Mutating a nanobody against Streptomyces pyridoxamine 5'-phosphate oxidase

Target, pyridoxamine 5'-phosphate oxidase: MYANDGFRELDRQECLQLLAKVPVGRIVHTRQALPAVLPVNFALDGDGTVLLRTSAASELVRAIHGSVVAFEADQVDPDTQSGWSVVVTGAATVVTDAAEHERLVRTGPRSWAPAPHEVFVRIAPELVTGRELVGGRSLYGLTP

Starting nanobody (VHH): EVQLVESGGGLVQAGGSLRLSCVASGIDIEDRWMAWYRQPPGNERDWVATIGGGITDYADSVKGRFTVSRDNAKNTLYLQMNSLEPEDTATYYCWDQNSVIWGQGTLVTVSS

Predicted complex (target, then binder):
């Protein structure tokens, strides 16, 4: 849980509603003891599972299958100095069933750069946290 | 091939109603997170409504006037628009988050 430093904390429903508005986010995982961040196409599925599509198949499969990962999406408007960020933390499951994979190639999150060996991953929404930057936030700090 | 085809737009007087339809092919819309957007003339696309995960959500400017729904048997997403105002004039698009596909849009013109 982040400290409240001028952002509004979002509840779970608000987070899901915001995630539904964008098609791209970032998966955060560990690669060779270092943090790794990979942009991925995604969509929400069912009651809020994150379904993502990526071309980093073999490395990602070994790094994340059965592990807890983070997924982040955001939208920022510099003109209004406002925006939001949502993080989903949960167990990642790589889609390995051939029939389900073929179905997702046709109907799952669209790839913005087609590549061989695409992978679909489901991230369970075990912890969903989000923050909104309130545009036009006054420089008038509150004085106790 | 995933396609989304909007229809139901037209010219309507302020205070009137329209129902827009978005027929999907190549996908089954059940359980998907889908949305309506609109693009007023000369402006960027604005979000209007979202349906998914058993919830619906609306832009403040349309709350209480617009209702998003779907008919899974017809594979069709709807936008019921009531109490239309001139500022609702726009081309309306349906959008599927999974496929990141836009339809061609349907024009709604609301006259004073």
């Amino acid at each position: 849980m982040y400290a409240n430093d001028g952002f509004r904390e979002l509840d779970r429903q608000e987070c899901l509603q915001l995630l539904a508005k964008v098609p791209v986010g970032r998966i955060v995982h560990t690669r060779q003891a270092l943090p790794a961040v990979l942009p991925v196409n995604f969509a929400l599925d069912g009651d809020g599972t994150v379904l993502l599509r990526t071309s980093a198949a073999s490395e990602l499969v070994r790094a994340i299958h059965g592990s807890v990962v983070a997924f982040e999406a955001d939208q920022v408007d510099p003109d209004t100095q406002s925006g939001w960020s949502v993080v989903v933390t949960g167990a990642a499951t790589v889609v390995t069933d051939a029939a389900e994979h073929e179905r997702l190639v046709r109907t799952g999150p669209r790839s913005w750069a087609p590549a061989p060996h695409e992978v679909f991953v489901r991230i369970a929404p075990e912890l969903v946290t989000g923050r909104e930057l309130v545009g036009g936030r006054s420089l008038y700090g509150l004085t106790p | 091939e995933v396609q989304l085809v909007e229809s139901g737009g037209g010219l309507v007087q302020a205070g009137g109603s329209l129902r827009l339809s978005c027929v999907a092919s190549g996908i089954d819309i059940e359980d998907r997170w889908m949305a309506w957007y609109r693009q007023p003339p000369g402006n960027e696309r604005d979000w209007v409504a979202t349906i998914g995960g058993g919830i619906t959500d609306y832009a403040d400017s349309v709350k209480g006037r617009f209702t998003v729904s779907r008919d899974n048997a017809k594979n069709t997403l709807y936008l019921q628009m009531n109490s239309l105002e001139p500022e609702d004039t726009a081309t309306y698009y349906c959008w599927d988050q999974n496929s990141v596909i836009w339809g061609q849009g349907t024009l709604v013109t609301v006259s004073s």

The site on the target includes a helix running from Gln13 to Lys21, the Val22 and Pro23 that follow it, a strand and turn from Asn41 to Gly48, and a stretch from Arg106 to Trp112. Numbering is sequential along each chain and follows no antibody scheme. All structures and effects reported here are computed, not measured. Each round mutates the template, meaning the best design so far. The starting nanobody has no reliably predicted position on the target.

Round 1 changes Ile55 to His and Thr56 to Leu in the binder's CDR2, and the result is a predicted loss. One position becomes more polar and its neighbour more hydrophobic. Neither design docks convincingly, so contacts cannot explain the difference.

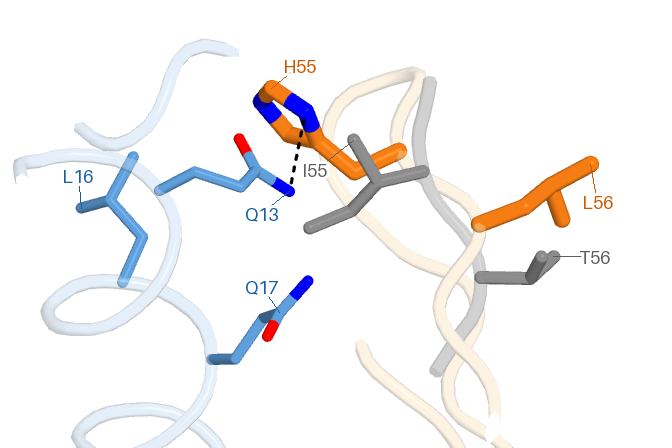
Ile55 to His and Thr56 to Leu beside target Gln13, Leu16 and Gln17, with old side chains gray, new ones orange and target residues blue. Dashes in these pictures mark polar contacts in a single prediction; the text follows the consensus of the predictions, so the two can differ.

Round 2 pairs Ile55 to Val with Gln97 to Arg in CDR3, giving a poorer predicted binder. Valine trims a carbon, while arginine replaces a neutral amide with a longer, positive side chain. The placement stays uncertain.

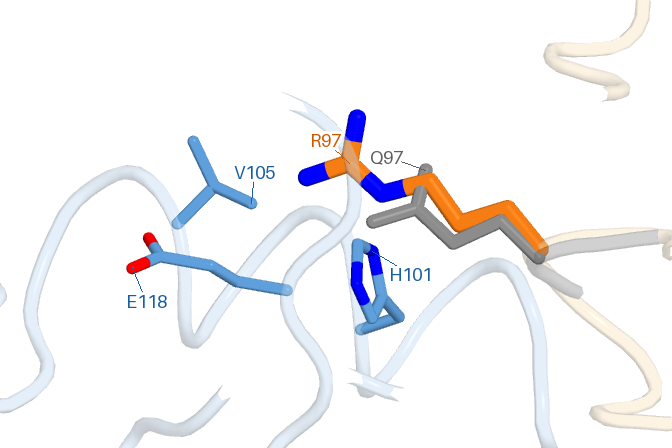
Gln97 to Arg near target His101, Val105 and Glu118, with the old binder laid onto the new pose.

In round 3, Asp57 to Gly in CDR2, with Gln97 to Asn and Val100 to Pro in CDR3, is expected to hurt. Glycine loosens the backbone, proline restricts it, and asparagine shortens the amide's reach. There is no dependable interface to show which matters.

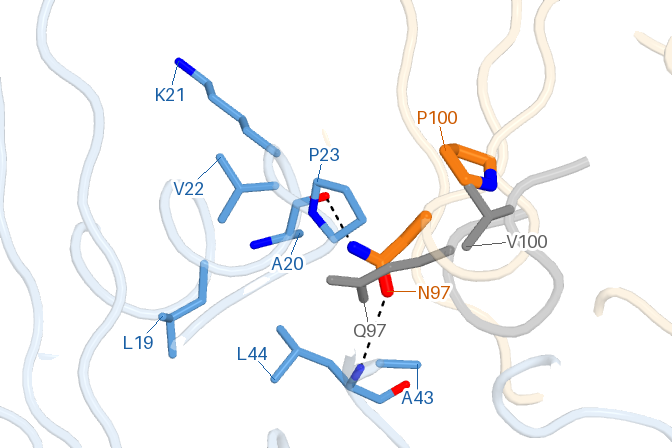
Gln97 to Asn and Val100 to Pro, with target Leu19 through Pro23, Ala43 and Leu44.

Round 4 tries Arg32 to Tyr in CDR1 and Ser99 to Gly in CDR3, for a predicted loss. The binder trades a positive charge for an aromatic ring and drops a small polar side chain, without settling on the target.

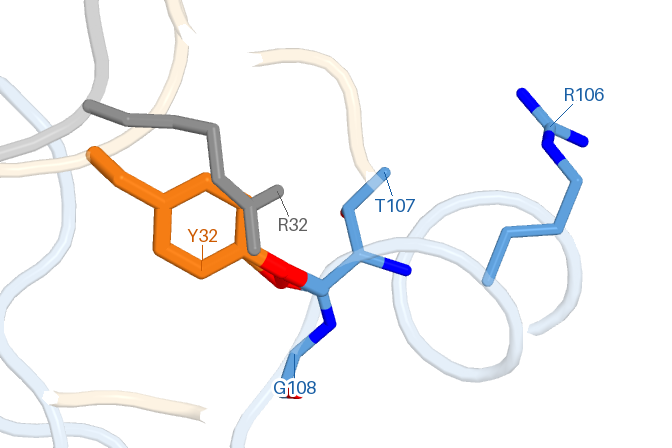
Arg32 to Tyr beside target Arg106, Thr107 and Gly108.

Round 5 combines Arg32 to Tyr, Asn98 to Leu and Ser99 to Ile, and the variant is a poorer predicted binder. The more hydrophobic CDR3 yields no clear pose. Tyr32 appears in both this loss and the previous one, but never alone, so its share is unknown.

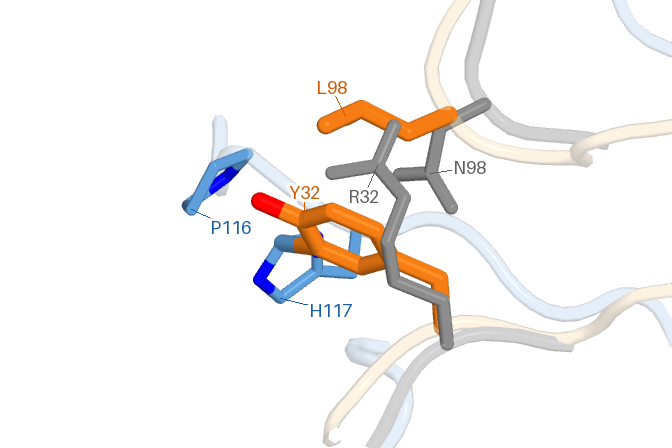
Asn98 to Leu and Arg32 to Tyr near target Pro116 and His117, with the old binder overlaid on the new pose.

Round 6 makes Asp57 to Asn and Asn98 to Thr, which together are expected to hurt. The first removes a charge and the second adds a branch next to the backbone. The modelled complex is too uncertain to supply a reason.

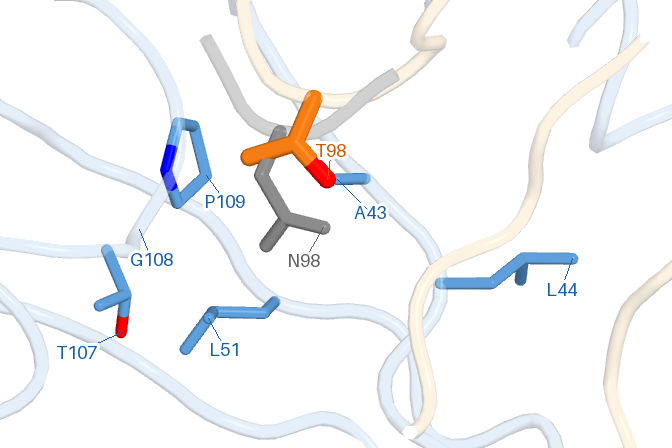
Asn98 to Thr among target Ala43, Leu44, Leu51 and Thr107 through Pro109.

In round 7, Asn98 to Asp and Ile101 to Phe bring a predicted loss. CDR3 acquires a negative charge and a ring, again with no trustworthy contacts to interpret.

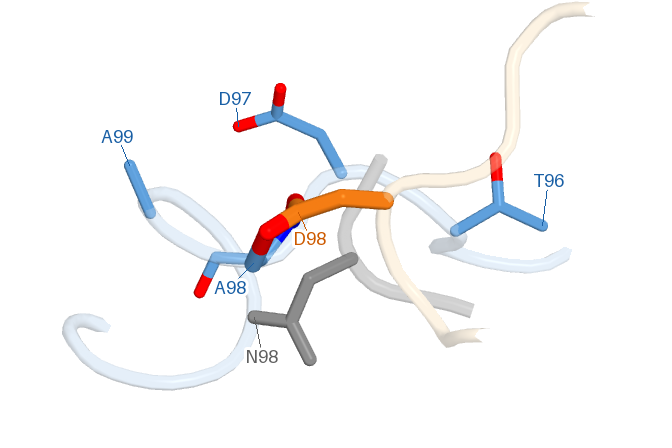
Asn98 to Asp near target Thr96 through Ala99, with the old binder laid onto the new pose.

Round 8 changes Gly26 to Leu in CDR1 and Gln97 to Phe in CDR3, making a poorer predicted binder. Extra hydrophobic bulk in these loops leaves the pose unresolved. The template is still the starting sequence.

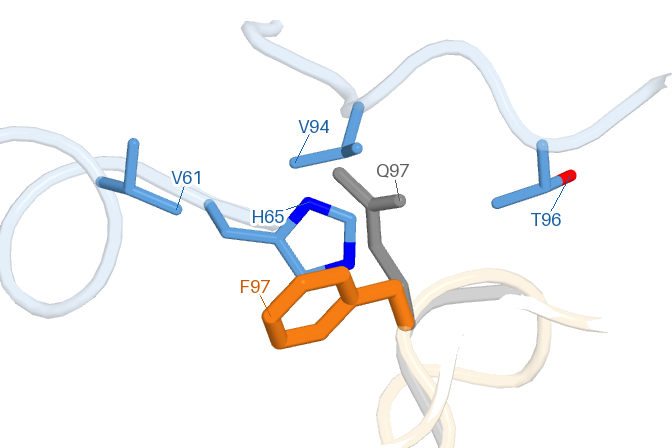
Gln97 to Phe near target Val61, His65, Val94 and Thr96, with the old binder overlaid on the new pose.

Round 9 changes Asp57 to Phe and Asn98 to Ala, and the result is a predicted gain. The binder now has a defined position. Its Phe57 lies against Gln13 and Gln17 on the target helix, and its Ala98 forms a hydrogen bond with target Arg110, backbone to backbone. A flat ring can cover glutamine side chains without the cost of burying a charge. Alanine may let the CDR3 backbone approach more closely than asparagine or the leucine, threonine and aspartate tried earlier. Neither mutation is tested alone, and both enter the template.

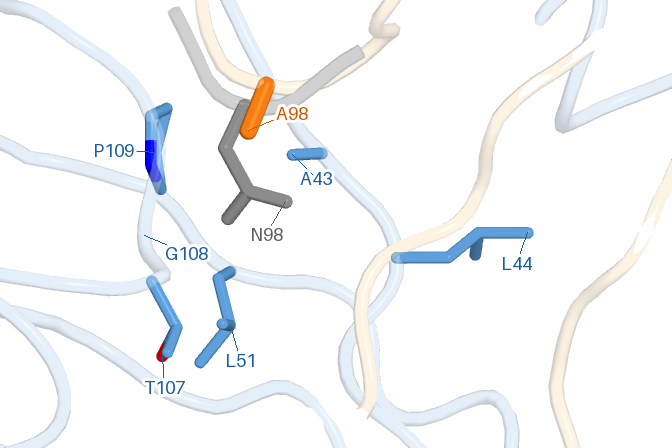
Asn98 to Ala among target Ala43, Leu44, Leu51 and Thr107 through Pro109.

Round 10 tries Trp33 to Asp in CDR1 and Gln97 to Glu in CDR3, for a large predicted loss. In the template, Trp33 rests on target Leu16, Ala20 and Leu44. Binder Gln97 sits against target Ala20 and Ala43 and hydrogen bonds to the backbone of Leu19, Val22 and Leu44. The variant no longer docks reliably. Aspartate cannot cover a hydrophobic patch as tryptophan does, and glutamate keeps glutamine's shape but cannot donate hydrogen bonds to backbone carbonyls. Either could account for the loss, as could the cost of burying the new charges.

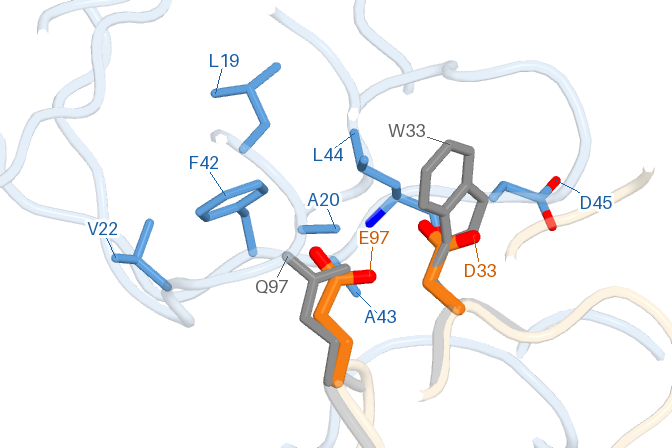
Gln97 to Glu and Trp33 to Asp, with the variant laid onto the earlier pose beside target Leu19, Ala20, Val22 and Phe42 through Asp45.

In round 11, Ile27 to Ser in CDR1 and Val100 to Leu in CDR3 give a much better predicted binder. Where Val100 touches only target Pro23, Leu100 also reaches Arg110 and Trp112, so the longer side chain seems to fill this space more completely. Binder Ile27 only grazes target Arg106, whereas Ser27 sits against Thr107. Elsewhere, binder Asp31 settles against target Gly46 and comes close to the like charge of target Asp45. Binder Arg32 and Ile55 lose their packing with target Thr107 and Gln13, respectively. The credit cannot be divided, and both mutations are carried forward.

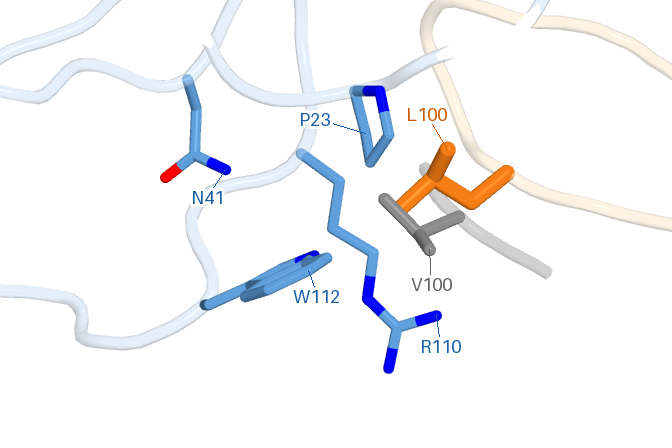
Val100 to Leu with target Pro23, Asn41, Arg110 and Trp112.

Round 12 combines Phe57 to Val, Gln97 to Arg and Leu100 to Phe, and is expected to hurt badly. The template uses these positions to meet the target's helix glutamines, the backbone around Val22 and Leu44, and the Pro23 patch. The variant has no dependable pose. Valine may cover too little, while arginine and phenylalanine may fit their spaces poorly, but these effects cannot be separated.

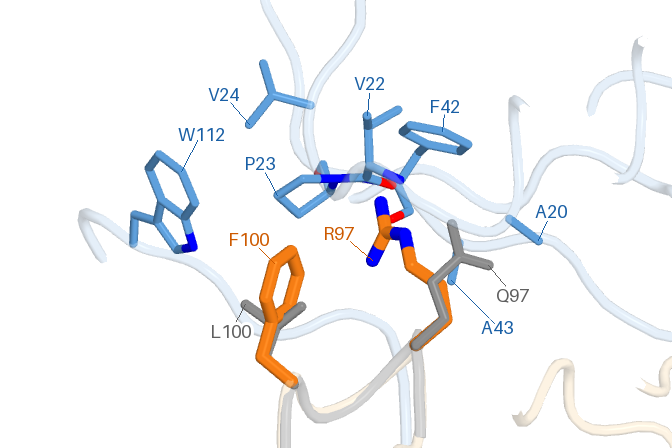
Gln97 to Arg and Leu100 to Phe, with the variant laid onto the earlier pose beside target Ala20, Val22 through Val24, Phe42, Ala43 and Trp112.

Round 13 makes one mutation in each CDR, Asp31 to Lys, Ile55 to Met and Ser99 to Gly, and the set is expected to help. Lys31 keeps the packing and backbone hydrogen bond with target Gly46, while the binder no longer holds a negative charge beside target Asp45. This suggests relief of repulsion, although no salt bridge appears. The longer, flexible Met55 lies against target Gln13, which Ile55 only brushes. Binder position 99 hardly meets target Arg110 before or after, so contacts say little about the glycine. All three join the template, with their individual shares unknown.

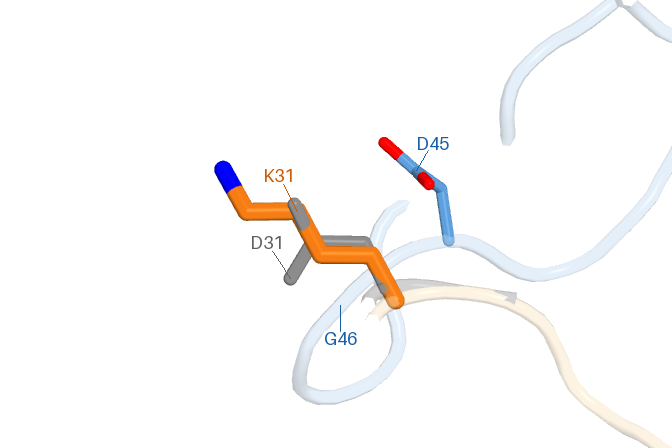
Asp31 to Lys beside target Asp45 and Gly46.

In round 14, Ser27 to Ile, Gln97 to Arg and Leu100 to Ala produce a large predicted loss. Ile27 meets target Thr107 as serine does. Arg97 still lies against target Ala20 and Ala43, but its hydrogen bonds move from the backbone of Leu19, Val22 and Leu44 to that of Ala20, Val22 and Phe42. Ala100 makes no consistent contact, giving up target Pro23, Arg110 and Trp112. Binder Ala98 also loses its bond to target Arg110, and Lys31 its packing with target Gly46, though binder Trp33 picks up target Gly48. A plausible reading is that CDR3 loses a hydrophobic anchor while shifting to accommodate arginine.

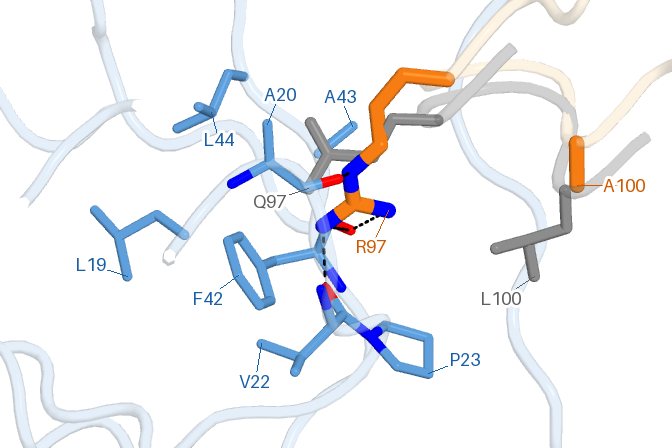
Gln97 to Arg and Leu100 to Ala with target Leu19, Ala20, Val22, Pro23 and Phe42 through Leu44.

Round 15 changes Phe57 to Ser and Gly99 to Glu, giving a far poorer predicted binder. Serine removes the ring that covers target Gln13 and Gln17, and the pose becomes uncertain. Gly99 only skims target Arg110, and any attraction a glutamate might have for that arginine does not preserve the modelled interface. Lost packing is a likely contributor, but the bulk or charge of Glu99 may also matter.

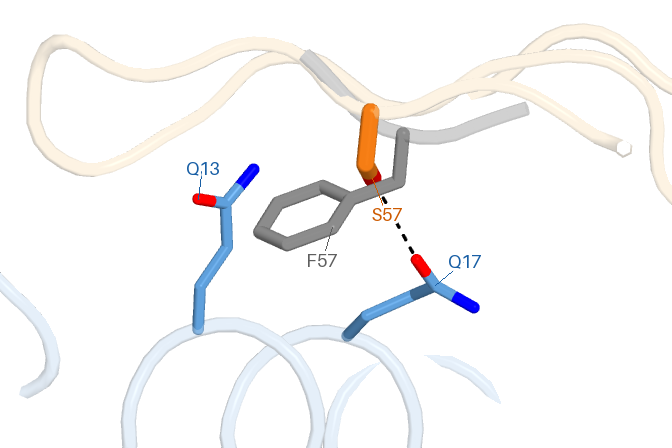
Phe57 to Ser beside target Gln13 and Gln17.

Round 16 tries Gly99 to Lys and Leu100 to His, and the predicted loss is large. Lys99 makes new contacts, hydrogen bonding to the backbone of target Arg106 and Gly108, lying along Thr107 and Arg110, and bonding to Arg110 through its own backbone. His100, however, retains only target Pro23. Binder Arg32 and Gln97 lose their bonds to the backbone of target Thr107 and Leu19, respectively. Binder Trp33 slips off target Asp45, and binder Lys31 nears the like charge of target Arg103. The added polar contacts apparently fail to repay the lost leucine packing and these wider disturbances.

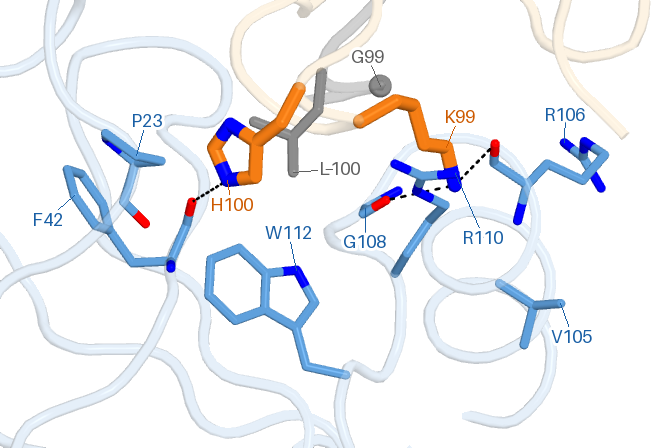
Leu100 to His and Gly99 to Lys with target Pro23, Arg106, Gly108, Arg110 and Trp112.

The best design is the template from round 13, a far better predicted binder than the start, with a confidently modelled interface. It carries Ile27 to Ser, Asp31 to Lys, Ile55 to Met, Asp57 to Phe, Asn98 to Ala, Ser99 to Gly and Val100 to Leu.

Final sequence: EVQLVESGGGLVQAGGSLRLSCVASGSDIEKRWMAWYRQPPGNERDWVATIGGGMTFYADSVKGRFTVSRDNAKNTLYLQMNSLEPEDTATYYCWDQAGLIWGQGTLVTVSS

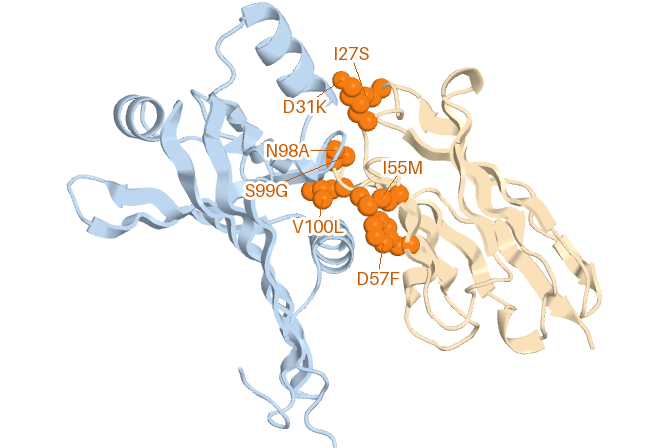
The whole final complex, with the target pale blue, the binder pale orange and side chains that differ from the start as orange spheres.

The predictions favor a binder that covers the target helix with large, mostly nonpolar side chains. Binder Trp33 lies over target Leu16, Ala20 and the neighbouring Leu44, Phe57 over Gln13 and Gln17, and Met55 over Gln13. The binder's unmutated Trp47 and Trp95 extend this cover to target Lys21. Beside the helix, binder position 100 is best served by leucine, an aliphatic side chain long enough to span target Pro23, Arg110 and Trp112.

They also favor hydrogen bonds to the target's exposed backbone. A neutral glutamine at binder position 97 reaches target Leu19, Val22 and Leu44, and a small alanine at 98 accompanies backbone pairing with target Arg110. The backbones of binder Lys31 and Gly53 meet target Gly46, while binder Arg32 bonds to target Thr107, with Ser27 packed against the same residue. Framework Glu1 adds a salt bridge to target Arg110.

The predictions disfavor acidic residues at binder positions 31, 33 and 97, replacing Gln97 in general, small side chains at 57, and alanine or rings at 100. Extra contacts at 99 are not expected to pay if the surrounding interface is disturbed. Because every round changes several residues, these preferences are inferences from mutations made in combination.